Target, a DUF4440 domain-containing protein from Pseudomonadaceae: MHKVALRRWVVLCLSVLALSMTGCSKPDPLAQLEEEARLLADNLDNKRTSKVMDQLHAQFHAQGSEYDRDWAKRTMTLLFLRHNNVHVLPLGVQNRVLSAERGETTAQVTLAGAAQLLPNAASSYAVRLEWWREGDRWQLARLTWE

Starting minibinder: SEIYEIFKITLASIAQLPDVDLRLQALEALRSIVESMLMAAFAREAELKQHHHHNHDEMEENSRFIDELIEMLEMIEDHEDAWKEERRRQQQ

Folding the sequences together gives this model.
């Protein structure tokens, strides 16, 4: 009786441990993309310039080819320095894996507190992020807003 | 530049403080100084852009200074992250 119960407990404990190790398997590409997009929003909200730059692909460009990684770094630094009270509110966030190497995030982004600083700016923007996957890592390669 | 070298010495001195909360407080003061210099450098960039004709070397020099100041902010951010994580572990 006790030997059978102990063996069942040992098997259960080993099974739970194996499931925990299996749970350390690589997350699916969509879950990785969702986490990377969440991390980007968090880094922007906390003004972590170097962390945001780490999420950008080396060939990052915004609004076509006019704005590169260096522009993003300088512009983000200036905006964080001047606009401490602006809050970025993403709504309707949708993440899609388009292929093994491409992902997309779309959202409506509301800028709270920007009207006093940018009187002619829209209160919200339709934003599209294009992510490129290299290895097991998503990096932001293209950004557009309207 | 000489400002970049002074910054590195100052940051190293802050890193010697034994209390992580004191390190973070001093780091914030250092950030404020670097941010003030960066605001002035961006303002100078804007002024130089309005008056193009004889300021090419000044624009390039000021652009390099902006890049150095941004690098200093990145170093501050990295130390802040590391020391906040250290503080979190100490509270466990």
């Amino acid at each position: 009786m006790h030997k059978v119960a102990l063996r069942r407990w040992v098997v259960l404990c080993l099974s739970v441990l194996a499931l925990s190790m299996t749970g350390c398997s690589k997350p699916d590409p969509l879950a990785q993309l969702e986490e990377e997009a969440r991390l980007l929003a968090d880094n922007l909200d906390n003004k972590r310039t170097s962390k945001v730059m780490d999420q950008l692909h080396a060939q990052f460009h915004a609004q076509g080819s006019e704005y590169d990684r260096d522009w993003a770094k300088r512009t983000m630094t200036l905006l964080f320095l001047r606009h401490n009270n602006v809050h970025v509110l993403p709504l309707g966030v949708q993440n899609r894996v388009l292929s093994a190497e491409r992902g997309e995030t779309t959202a409506q982004v509301t800028l709270a507190g920007a009207a006093q600083l940018l009187p002619n700016a829209a209160s919200s923007y339709a934003v599209r992020l294009e992510w490129w996957r290299e290895g097991d890592r998503w990096q932001l390669a293209r950004l557009t807003w309207e | 530049s000489e400002i970049y070298e002074i910054f590195k010495i100052t940051l190293a001195s802050i890193a010697q403080l034994p209390d992580v909360d004191l390190r973070l407080q001093a780091l914030e003061a250092l950030r404020s100084i670097v941010e003030s210099m960066l605001m002035a450098a961006f303002a100078r960039e804007a002024e130089l852009k309005q008056h193009h004709h004889h300021n090419h070397d000044e624009m390039e020099e000021n652009s390099r200074f902006i890049d150095e100041l941004i690098e200093m902010l990145e170093m501050i951010e990295d130390h802040e992250d590391a020391w906040k994580e250290e503080r979190r572990r100490q509270q466990q």

All structures and binding effects below were computed rather than measured, and may be mistaken.

## Variant 1

The swaps L73->I and E77->D altered binder helix 3. L73 had only grazed target T77, while E77 had rested against target R48 and S50, hydrogen bonding to S50 and to the backbone of T49 and S50. Predicted binding was weaker than for the starting design. Neither new residue held a steady contact. Aspartate keeps the charge of glutamate but is one carbon shorter, so it probably could not reach the target backbone.

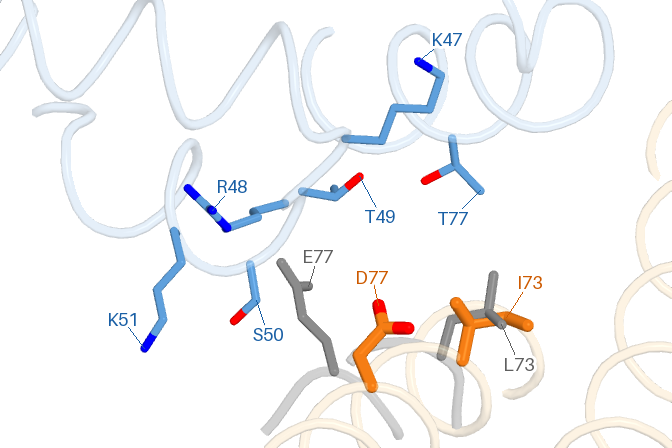
E77->D and L73->I near target R48, T49, S50 and T77, with old side chains in gray, new ones in orange and target residues in blue. These views use one predicted model apiece and draw its polar contacts as dashes; some don't hold up in repeat predictions, and the text doesn't count them.

## Variant 2

F42->Y in helix 2 was paired with D81->E in helix 3. Binder F42 had lain against target L78 and L81, and D81 had formed a salt bridge with target K51. The variant ranked far worse than the start and could not be placed reliably on the target. One possible cause was the added hydroxyl of tyrosine, which is costly to bury among leucines.

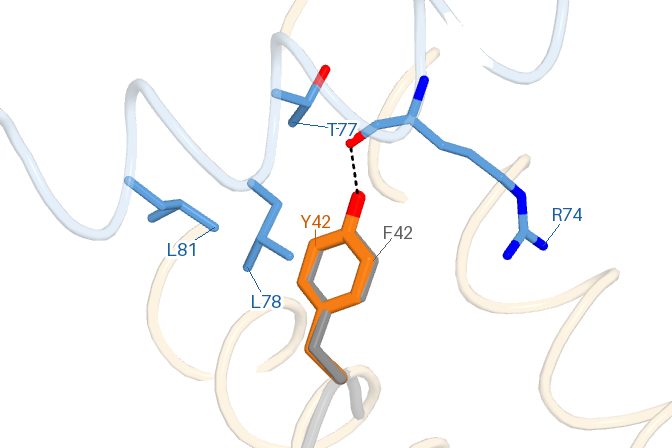
F42->Y beside target L78 and L81.

## Variant 3

E74->T and E77->F replaced two helix 3 glutamates. E74 had touched target S50 and formed a salt bridge with target K73, and E77 had hydrogen bonded to target T49 and S50. Computed binding fell sharply from the starting level. No dependable pose emerged, but neither replacement carries a carboxylate, so the loss of those polar interactions was a plausible cause.

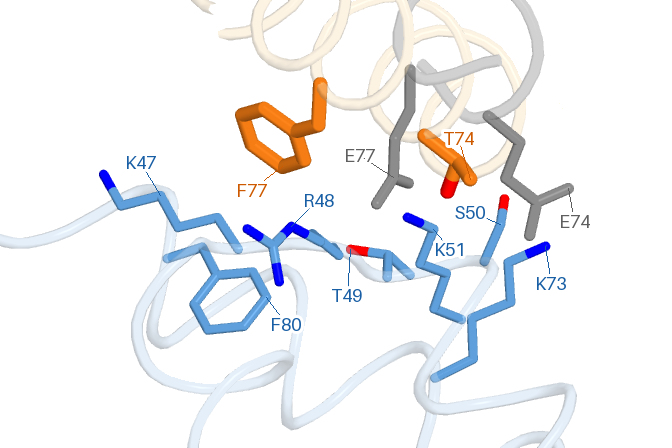
E77->F and E74->T near target R48, T49, S50 and K73.

## Variant 4

E35->N changed a helix 2 residue that had leaned on target L81, and D81->E lengthened the binder's partner for target K51. This variant ranked about level with the start and was not carried forward. N35 still met the leucine, and E81 kept the salt bridge. That tolerance pointed to F42->Y as the likelier problem in variant 2.

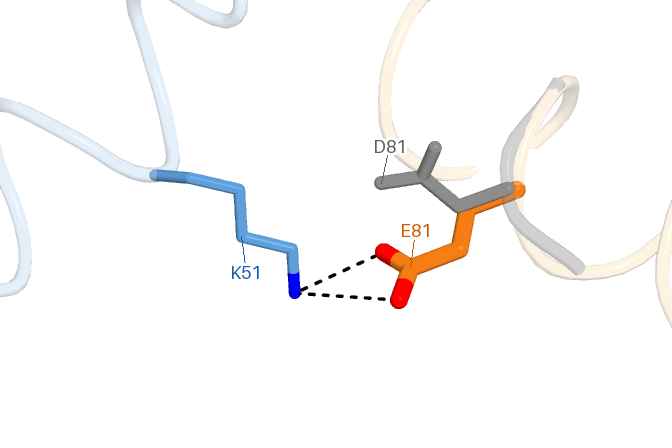
D81->E beside target K51.

## Variant 5

E74->R and E77->K reversed the charges of the glutamates that had engaged target K73 and the target backbone at T49 and S50. The pair came out far behind the start in the prediction, with no trustworthy binding geometry. Target K47, R48, K51 and K73 make this region positive, so it probably repelled the new side chains.

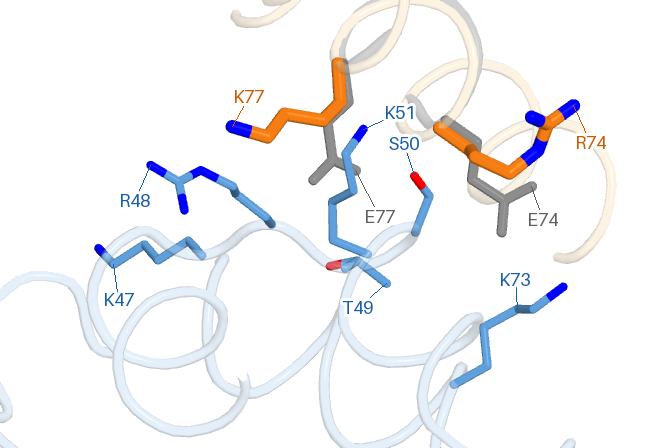
E77->K and E74->R, laid onto the earlier design's pose, near target R48, S50, K51 and K73.

## Variant 6

Helix 2 received L38->P and F42->D. Both original residues had contacted target L81, and F42 had also met target L78. Predicted binding was much weaker than at the start, and the binder's placement was uncertain. Either swap could have been responsible, since proline interrupts a helix's backbone hydrogen bonds and aspartate would bring a charge to a nonpolar patch.

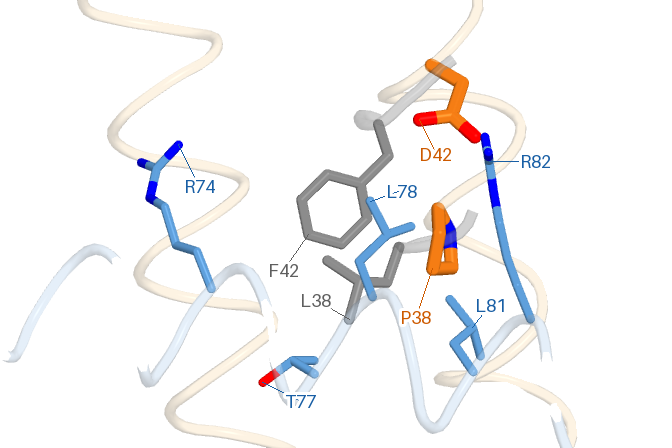
F42->D and L38->P, laid onto the earlier design's pose, near target L78 and L81.

## Variant 7

E45->I replaced a helix 2 residue that had formed a salt bridge with target R74, and L73->F enlarged one that had just brushed target T77. The variant ranked far below the start. Without a reliable pose, contacts could not show whether the missing charge or crowding by the ring mattered more.

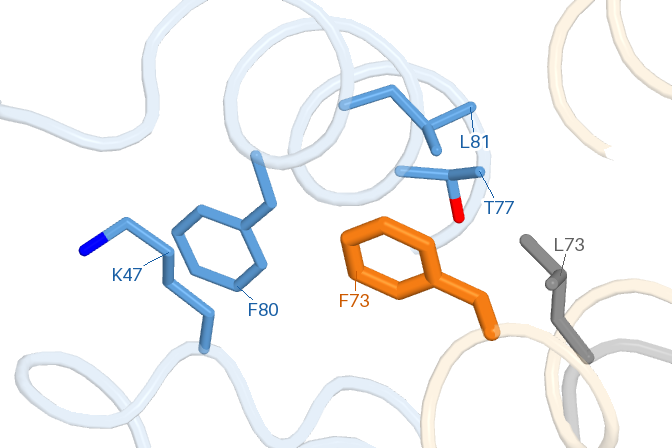
L73->F near target K47, T77, F80 and L81.

## Variant 8

This variant combined F42->Y, D78->Y and D81->N. F42 had sat against target L78 and L81, D78 in helix 3 had skimmed target S50 and K51, and D81 had paired with that lysine. Computed binding dropped steeply relative to the start, and no convincing pose was found. The tyrosine at position 42, shared with variant 2, was again a suspect, although removing negative charge near target K51 may have contributed.

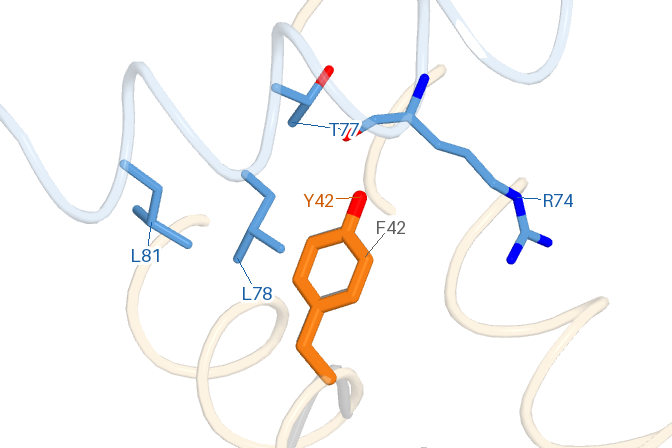
F42->Y, laid onto the earlier design's pose, beside target L78 and L81.

## Variant 9

L38->T and M39->L changed neighbors in helix 2 that had both touched target L81. The variant came out ahead of the start in the prediction and became the best design so far. Both new residues kept that contact and L39 also reached target R82, although binder E77 lost its hydrogen bond to the target T49 backbone. Leucine, being less flexible than methionine, may have fitted the patch at lower cost, but neither swap was tested alone.

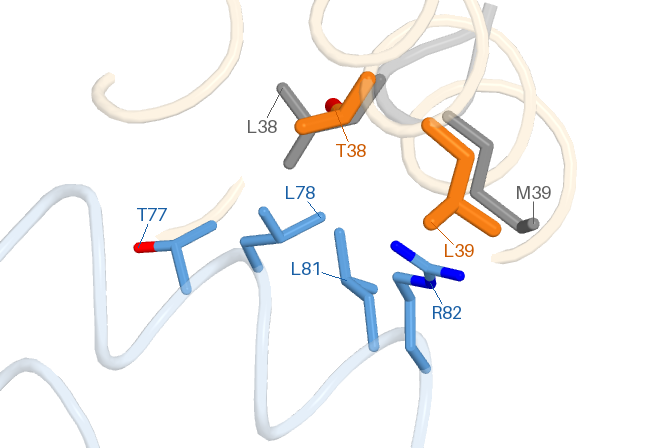
M39->L and L38->T near target L78, L81 and R82.

## Variant 10

Q16->A, E74->M and D81->F were added to variant 9. Q16 in helix 1 had made no lasting target contact, while E74 and D81 had formed salt bridges with target K73 and K51, respectively. Predicted binding was stronger, and all three swaps were carried forward in the best design so far.

M74 nestled against target S50, M53 and K73, F81 lay along target K51, and A16 stayed out of the interface. Binder E77 regained its backbone hydrogen bond to target T49, and binder D78 gained one to target S50. The flexible, nonpolar methionine may have gained more by covering this surface than the exposed salt bridge had provided.

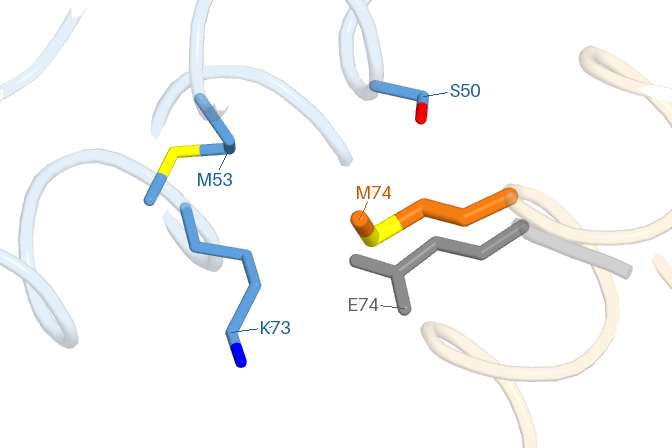
E74->M among target S50, M53 and K73.

## Variant 11

The next swaps were F7->Y, M74->D and F81->E. F7 in helix 1 had lacked a steady target contact, M74 had touched target S50, M53 and K73, and F81 had met target K51. The variant ranked far worse than variant 10. D74 and E81 formed salt bridges with target K73 and K51, but the methionine's contacts were gone. Charge pairing apparently could not replace the lost nonpolar contact.

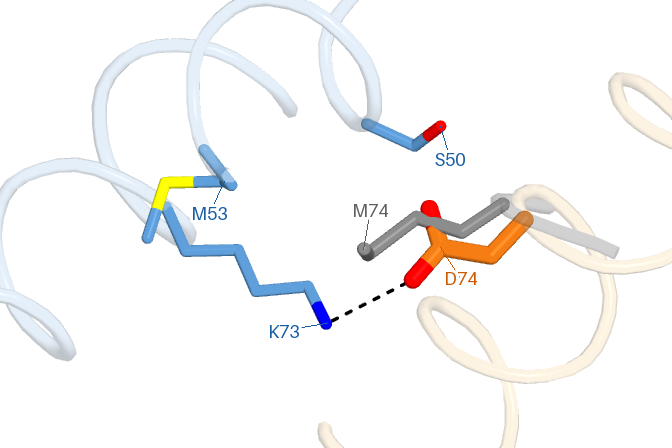
M74->D near target S50, M53 and K73.

## Variant 12

D67->A and I70->Q altered helix 3, where D67 had formed a salt bridge with target R74 and I70 had fitted against target K73, R74 and T77. The swaps were predicted to destabilize the complex greatly relative to variant 10.

Q70 kept those neighbors and added a hydrogen bond to target T77, but A67 had no steady partner. Binder S63 and I66 also lost their hold on target R74, which now lay near the like charge of binder K49. The new hydrogen bond probably could not offset the disruption around this arginine.

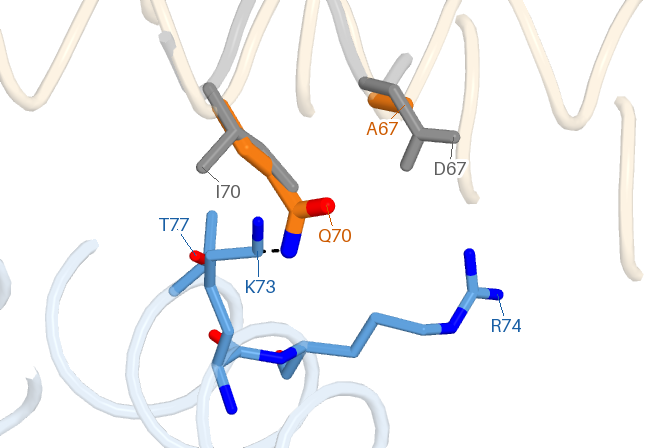
I70->Q and D67->A near target K73, R74 and T77.

## Variant 13

A16->Q and T38->L restored starting residues, alongside the new swap L39->I. A16 had been outside the interface, while T38 and L39 had touched target L81. Computed binding went down from variant 10. Q16 made no steady contact and L38 still met the leucine, but I39 only grazed target L81 and R82. Isoleucine branches closer to the backbone than leucine and may have fitted less well, though the reversions could also have mattered.

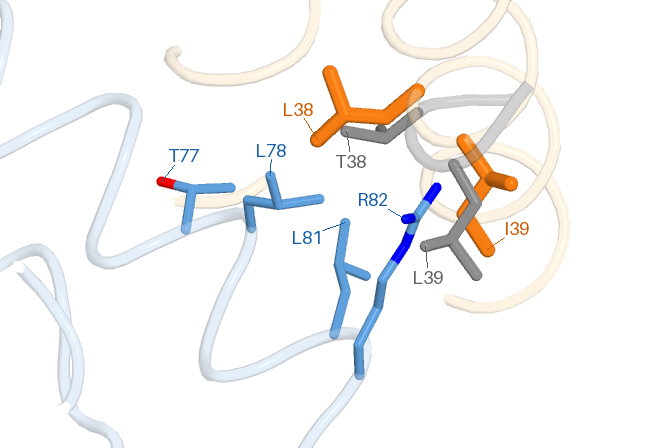
T38->L and L39->I near target L78, L81 and R82.

## Variant 14

D67->E, I70->F and M74->E were made together. D67 had paired with target R74, I70 had contacted target K73, R74 and T77, and M74 had covered target S50, M53 and K73. The result fell far behind variant 10 in the prediction.

E67 scarcely met target R74, and E74 retained only target S50. F70 kept its neighbors, but binder I66 lost contact with target R74, and binder S63 lost its backbone hydrogen bond to it. The longer acid and bulkier ring may have disturbed the fit around the arginine, compounding the loss of methionine.

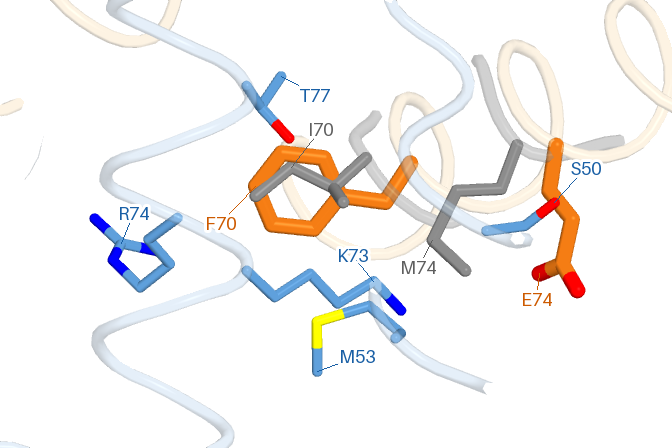
I70->F and M74->E near target S50, M53, K73, R74 and T77.

## Variant 15

L73->Q was paired with E77->Y. L73 had lightly brushed target T77 and L81, whereas E77 had lain against target R48, T49 and S50 and hydrogen bonded to the backbone there. Predicted binding was much weaker than for variant 10.

Q73 remained marginal, Y77 engaged only target R48, with a hydrogen bond, and binder F81 came away from target K51. Target T49 and S50 begin a helix, where free backbone NH groups suit a carboxylate. Tyrosine probably could not replace glutamate as that cap.

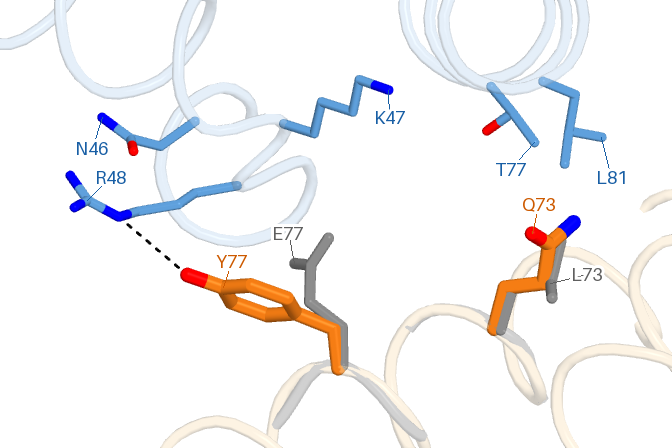
E77->Y and L73->Q near target R48, T77 and L81, with the old binder laid onto the new pose.

## Variant 16

E35->L and L39->T changed two helix 2 residues that had rested on target L81. The variant ranked far worse than variant 10. L35 kept the contact, but T39 hardly reached it, and a new salt bridge between binder E71 and target K73 did not compensate. As in variant 13, a side chain branching close to the backbone seemed poorly suited to position 39.

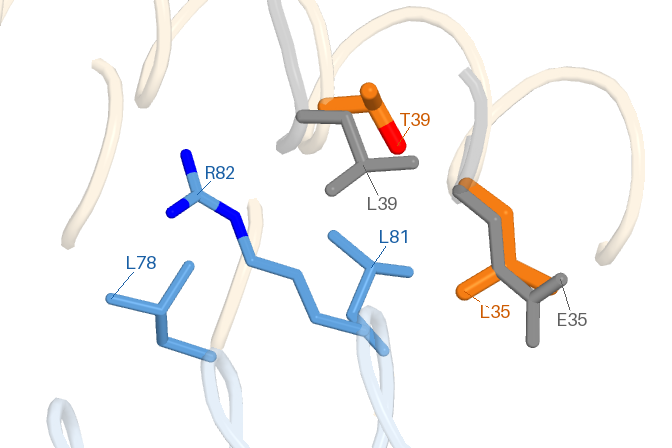
L39->T and E35->L near target L78, L81 and R82.

## Variant 17

This variant carried E45->Q, F65->R and F81->E. E45 had formed a salt bridge with target R74, F65 in helix 3 had lacked a steady target partner, and F81 had lain along target K51. Computed binding was essentially unchanged, and variant 10 remained the best design so far.

Q45 and R65 made no lasting contact, and E81 only skimmed the lysine. The contacts at binder positions 45 and 81 therefore seemed dispensable. By inference, L73->F was the likelier cause in variant 7, and position 74 the larger influence in variants 10 and 11.

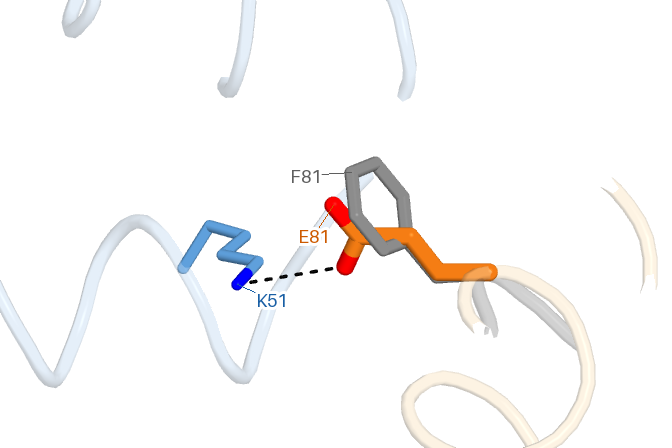
F81->E beside target K51.

## The resulting design

Variant 10 was the overall best and ranked far better than the start in the prediction. It carried Q16->A, L38->T, M39->L, E74->M and D81->F, and its interface was modelled with confidence.

Final sequence: SEIYEIFKITLASIAALPDVDLRLQALEALRSIVESMTLAAFAREAELKQHHHHNHDEMEENSRFIDELIEMLMMIEDHEFAWKEERRRQQQ

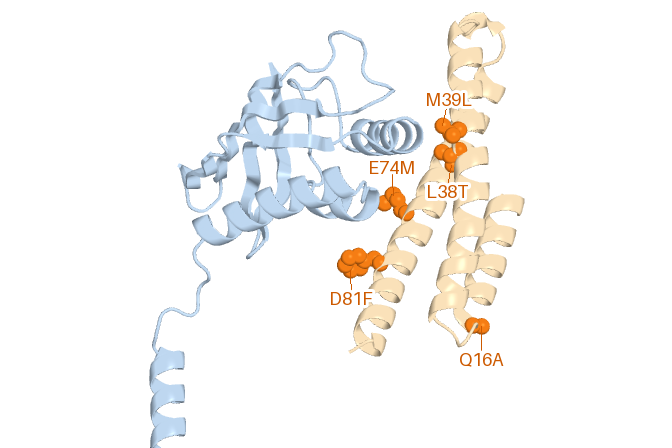
The whole final complex, with the target in pale blue, the binder in pale orange and side chains that differ from the start as orange spheres.

The predictions favored a binder that met three parts of this target. At the nonpolar patch of target L78 and L81, they favored phenylalanine at binder position 42 and leucine at 39, with threonine accepted at 38 and asparagine tolerated at 35. Around target R74, they favored aspartate at binder position 67 and a compact, nonpolar isoleucine at 70, supported by binder S63 and I66. Near target T49, S50 and M53, they favored glutamate at binder position 77 to reach the backbone and methionine at 74 to cover the adjacent surface. Binder positions 45 and 81 appeared more forgiving.

Because the swaps came in groups, each single-residue preference remained an inference. The changes to avoid, on these predictions, were proline within helix 2, polar groups at 42, isoleucine or threonine at 39, aromatic bulk at 70 or 73, charged residues at 74, and replacements for binder D67, I70 or E77.